# Side-chain changes in a minibinder for CheW

The target was the bacterial chemotaxis protein CheW.

Target sequence: MQTAEAKQQERHIVVFRLNGTLFALDIRNVQEIVQQSDIVQVPGAPLFILGIVNLRGRIMAVVDTKRLLGIGATPADKALVMVTQLGEHLVGFTVDAVEQVARITPDMVEPIGDLVTPEEARRLEGVLKLDGRLVLLLDATRLIDEETVVAAMAS

Starting binder: PPAQFRFDSEESQKYKNAMQEVYTLYQILGEKGKKRAEKFGFTKEEIEKHIKDGKAYYAWLASQ

Nothing here was measured experimentally: all structures and effects on binding were predicted by computation.

## 1. Positions 29 and 58

The first mutant changed the binder's L to Q at position 29 and Y to M at position 58, and was predicted to destabilize the complex severely. L29, in helix 1, had rested against target I112 and L124, while Y58, in helix 3, hydrogen-bonded to the target's N19 backbone. No reliable pose emerged, and either loss could have mattered.

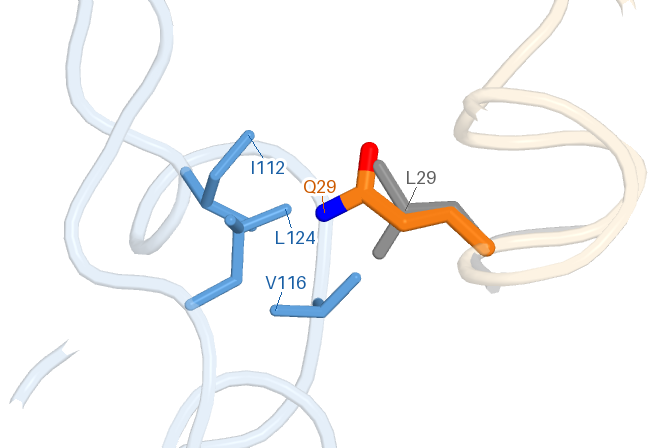
L to Q at position 29, overlaid on the earlier pose near target I112, V116 and L124, with the old side chain gray, the new one orange and target residues blue. Dashes in these pictures mark polar contacts in a single prediction; the discussion ignores those that don't recur across predictions.

## 2. Positions 21 and 55

Changing E to D at position 21 and K to E at position 55 was predicted to stabilize the complex, making this mutant the running best. The shorter D21 kept the salt bridge to target R133 and the hydrogen bond to the L134 backbone. Nearby, binder N17 gained a hydrogen bond to R133. Position 55 had no lasting target contact, but we cannot separate the two contributions.

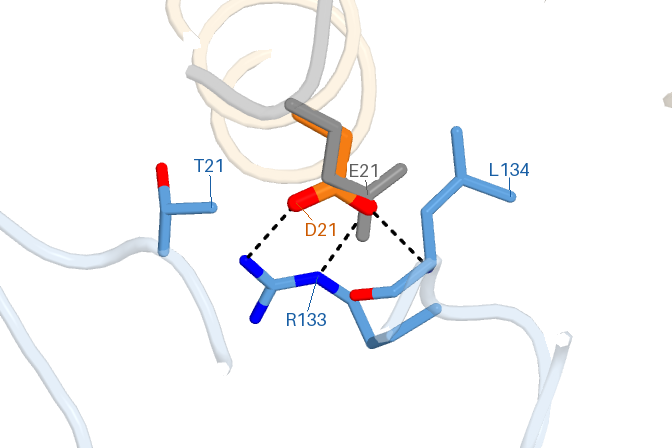
E to D at position 21, with target T21, R133 and L134.

## 3. Positions 25 and 27

With L to E at position 25 and Q to L at position 27, the prediction was a much less stable complex. These helix 1 residues had touched target L136 and I71, respectively. Placing a charge against leucine was plausibly costly, though the mutant gave no trustworthy pose to inspect.

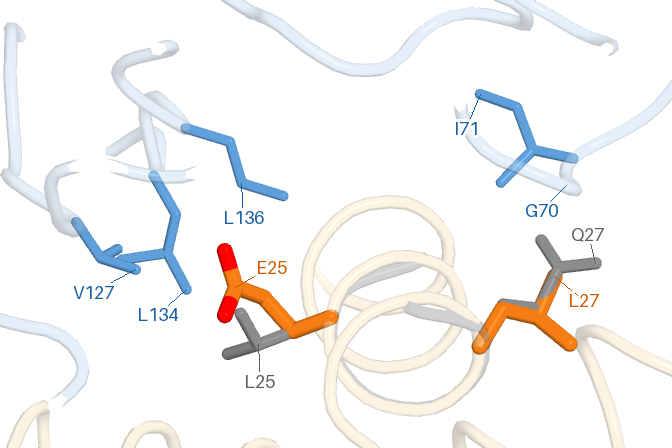
L to E at position 25 and Q to L at position 27, overlaid on the earlier pose near target I71, L134 and L136.

## 4. Position 40

F to L at position 40, on its own, was predicted to destabilize the complex sharply. From helix 2, the phenyl ring had reached target E110, V127, L128, K129 and L134. Leucine retained only L134, suggesting that greasiness alone could not replace a broad ring.

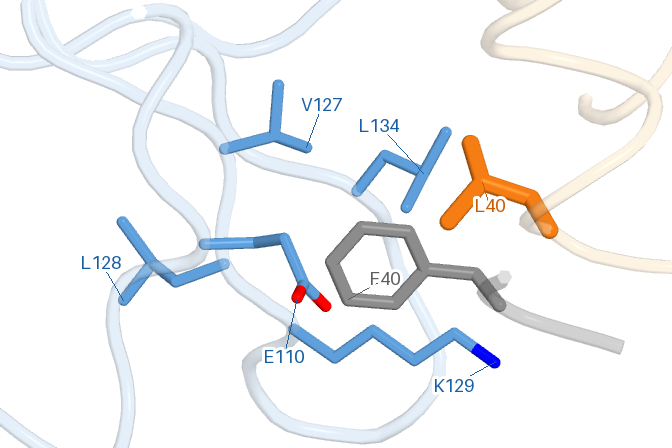
F to L at position 40, with target E110, V127, L128, K129 and L134.

## 5. Positions 27 and 32

Next came Q to L at position 27 with K to R at position 32, and a large predicted loss of stability. Binder L27 still met target I71, and R32, like the lysine, only grazed target L115 and V116, now also brushing T117. Binder R36 lost its packing against target I112, but these contacts hardly explained so large an effect.

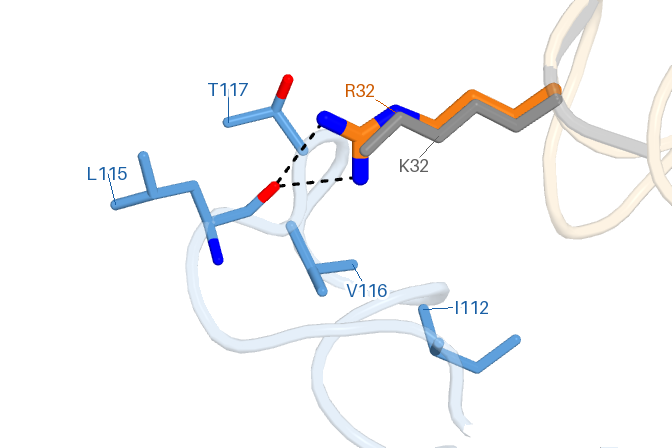
K to R at position 32, with target L115, V116 and T117.

## 6. Positions 24, 29 and 42

This mutant combined T to N at position 24, L to M at position 29 and F to Y at position 42, and was predicted to destabilize the complex. Binder N24 added a hydrogen bond to the target's N19 backbone but lost threonine's contact with F23. Binder M29 traded target A121 for L124, and the loop residue Y42 stayed peripheral. The extra hydrogen bond may not have repaid the lost packing.

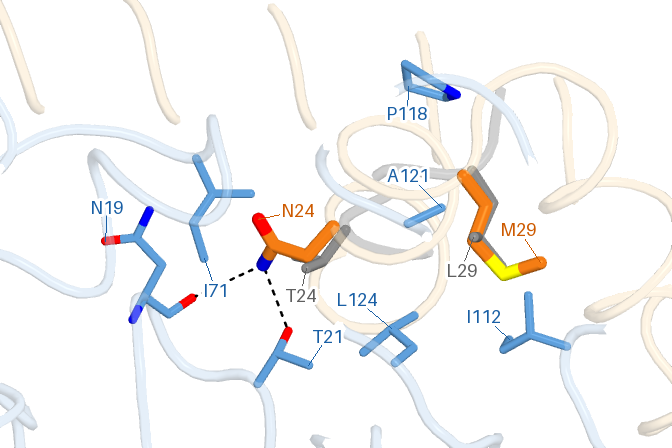
T to N at position 24 and L to M at position 29, with target N19, T21, I112, A121 and L124.

## 7. Position 39

A steep drop in predicted stability followed K to Q at position 39. The helix 2 lysine had lain against target E110 and formed a salt bridge with it. Neutral glutamine scarcely reached that residue, so the charge pair probably mattered.

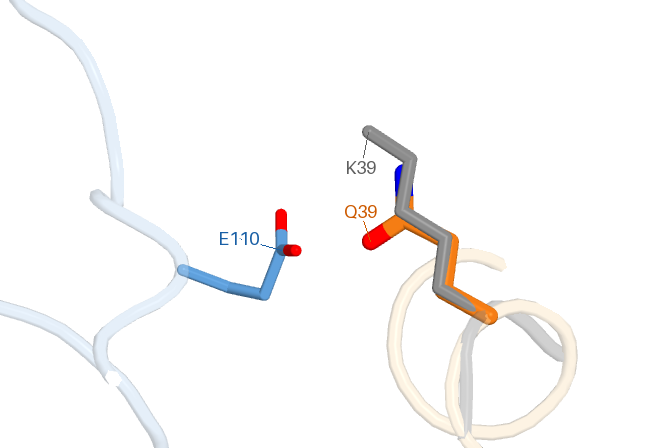
K to Q at position 39, with target E110.

## 8. Positions 20 and 40

Pairing Q to Y at position 20 with F to L at position 40 was predicted to leave the complex far less stable. Binder Y20 lacked glutamine's hydrogen bond to the target's N19 backbone, and L40 again touched only target L134. Since leucine had been costly alone, we cannot tell what the tyrosine contributed.

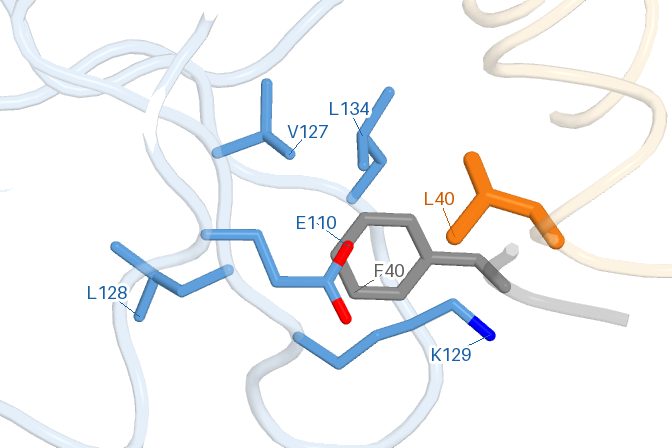
F to L at position 40 in the double mutant, with target E110, V127, L128, K129 and L134.

## 9. Positions 17, 20 and 29

N to Q at position 17, Q to Y at position 20 and L to Y at position 29 were together predicted to destabilize the complex greatly. The original residues had engaged the target at R133, the N19 loop and I112, respectively. Larger side chains may have crowded these sites, but the pose was too uncertain to say.

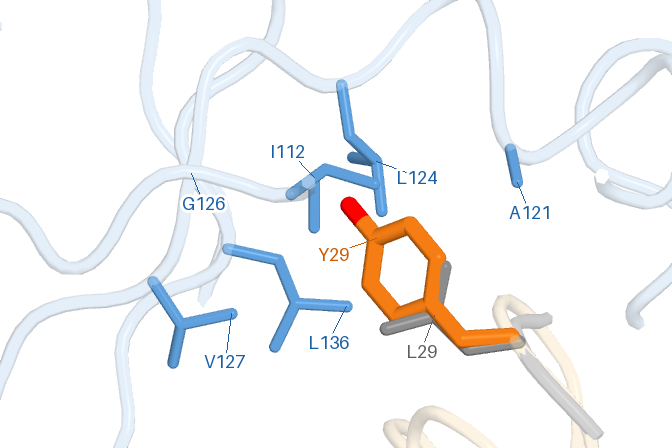
L to Y at position 29, overlaid on the earlier pose near target I112, A121 and L124.

## 10. Position 17

The change from N to I at position 17 lowered the predicted stability of the complex. Isoleucine still touched target R133 but could not hydrogen-bond to it. Binder D21 also lost its bond to the target's L134 backbone, gaining one to T21, so the amide may have helped organize this polar cluster.

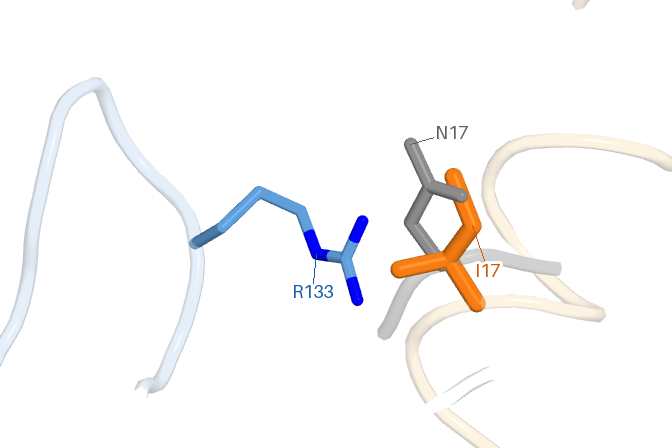
N to I at position 17, with target R133.

## 11. Positions 10, 42 and 46

E to P at position 10, F to Y at position 42 and E to Q at position 46 were predicted to stabilize the complex, and all entered the running best. None of the new residues made a persistent target contact, so the interface did not explain the gain. An effect on the binder's own fold or charge was possible.

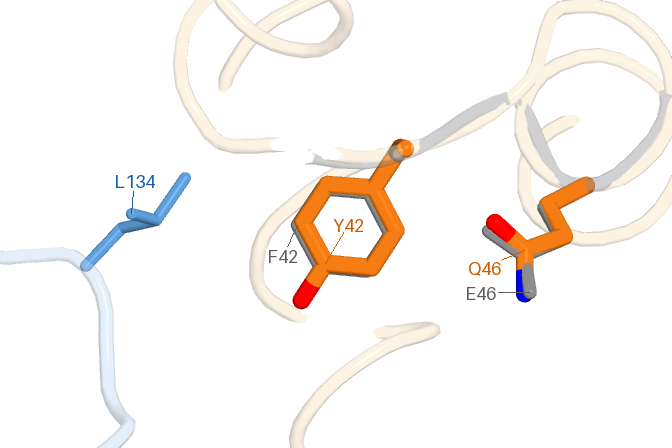
F to Y at position 42 and E to Q at position 46, with target L134.

## 12. Positions 20, 40 and 58

For Q to H at position 20, F to I at position 40 and Y to F at position 58, the predicted destabilization was large. Binder Q20 and Y58 had both hydrogen-bonded to the target's N19 backbone, which phenylalanine's side chain cannot do. The ring at position 40 was gone too, and without a dependable pose the causes remained entangled.

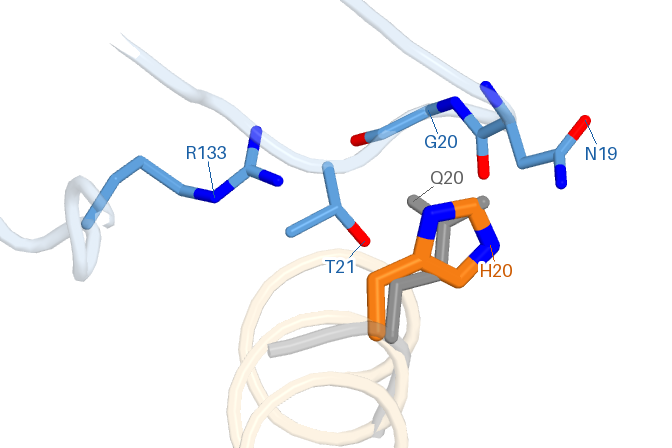
Q to H at position 20, overlaid on the earlier pose near target N19, G20 and T21.

## 13. Positions 17, 28 and 39

Here, N to P at position 17, I to L at position 28 and K to Y at position 39 were predicted to destabilize the complex badly. Binder I28 had nestled against target F23, I71 and L124. No clear pose resulted, but proline could have disturbed helix 1, and tyrosine could not supply the salt bridge to target E110.

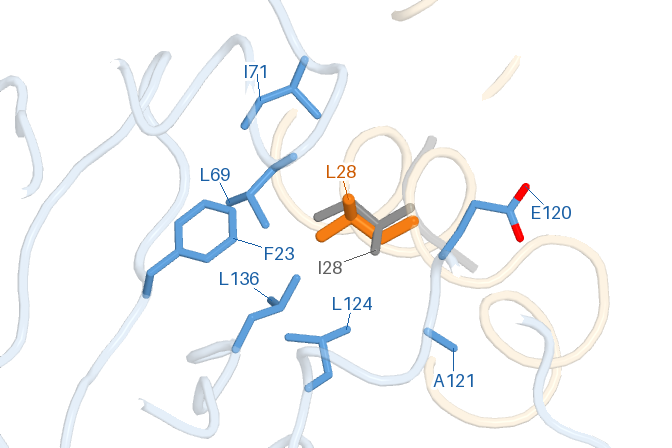
I to L at position 28, with target F23, I71 and L124.

## 14. Position 36

R to M at position 36 was predicted to stabilize the complex and was carried into the running best. The helix 2 arginine had hydrogen-bonded to the target backbone at P111 and I112. Methionine gave up those bonds, kept touching I112 and added packing against E110 and V127. A flexible, nonpolar chain apparently suited this surface better.

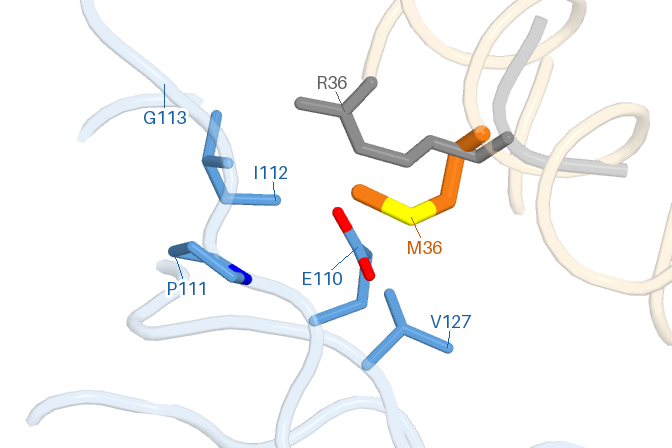
R to M at position 36, with target E110, P111, I112 and V127.

## 15. Positions 20 and 36

The mutant with Q to W at position 20 and M to Y at position 36 was predicted to destabilize the complex. Binder Y36 restored the bonds to the target's P111 and I112 backbone but lost contact with V127. Meanwhile, binder positions 20 and 58 both lost their hydrogen bonds to target N19. Either change could have been responsible.

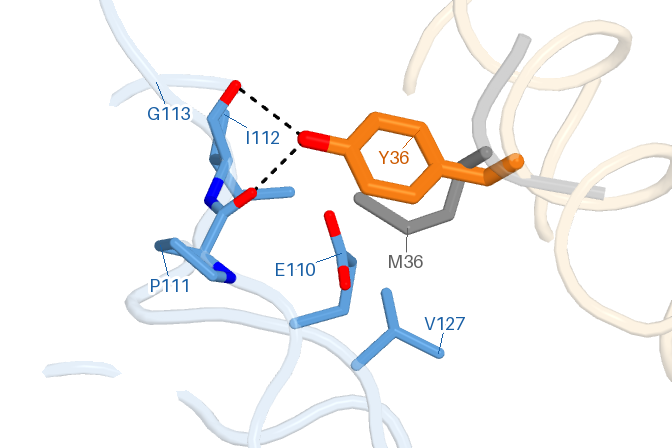
M to Y at position 36, with target E110, P111, I112 and V127.

## 16. Position 29

L to F at position 29 brought a large predicted destabilization. Leucine had fitted against target I112, A121 and L124, whereas the ring kept L124 and shifted toward V116 and E120. Contacts at binder D21, L25 and M36 also rearranged, suggesting that the extra bulk disturbed the wider fit.

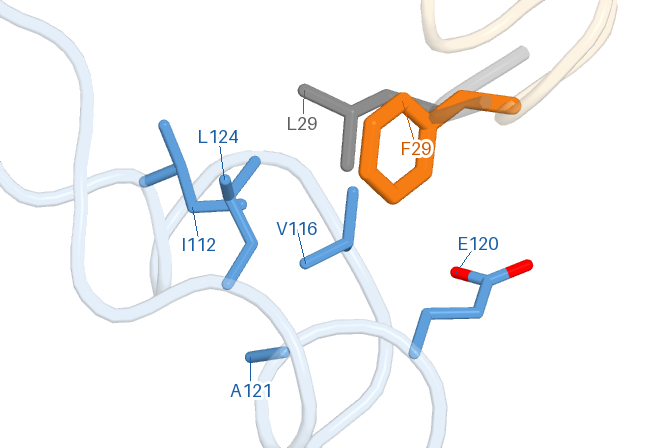
L to F at position 29, with target I112, V116, E120, A121 and L124.

## What CheW asked of a binder

The best design overall was mutant 14, predicted to form a far more stable complex than the starting binder. It carried P10, D21, M36, Y42, Q46 and E55.

Final binder: PPAQFRFDSPESQKYKNAMQDVYTLYQILGEKGKKMAEKFGYTKEQIEKHIKDGEAYYAWLASQ

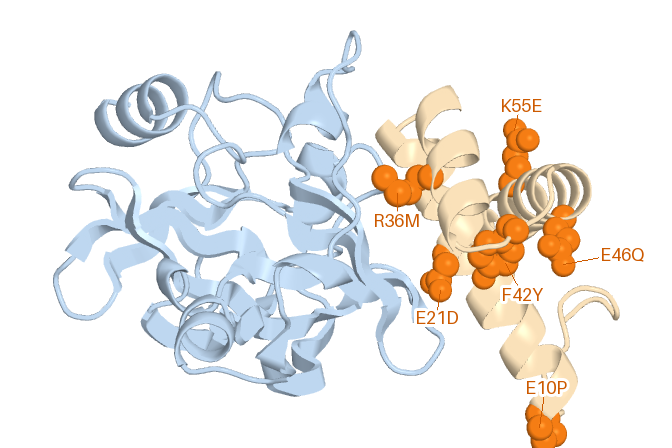
The final complex, with the target pale blue, the binder pale orange and side chains that differ from the start shown as orange spheres.

The predictions favored a closely fitted nonpolar center. Single changes supported the binder's aromatic F40 against target V127 through K129 and L134, flexible M36 against I112 and V127, and compact L29 against I112, A121 and L124. Binder T24, L25 and I28 completed this surface, though none was changed alone.

Around that center, the predictions favored specific polar partners: a positive K39 for target E110, and an amide at position 17 with an acid at position 21 for target R133. Binder Q20 and Y58 bonded to the target's N19 backbone, but the evidence for keeping them came only from combined changes.

They argued against shrinking the ring at position 40, putting a ring at position 29, neutralizing position 39 or making position 17 nonpolar. Hydrogen bonds were not automatically an advantage either: at position 36, the predictions preferred nonpolar packing.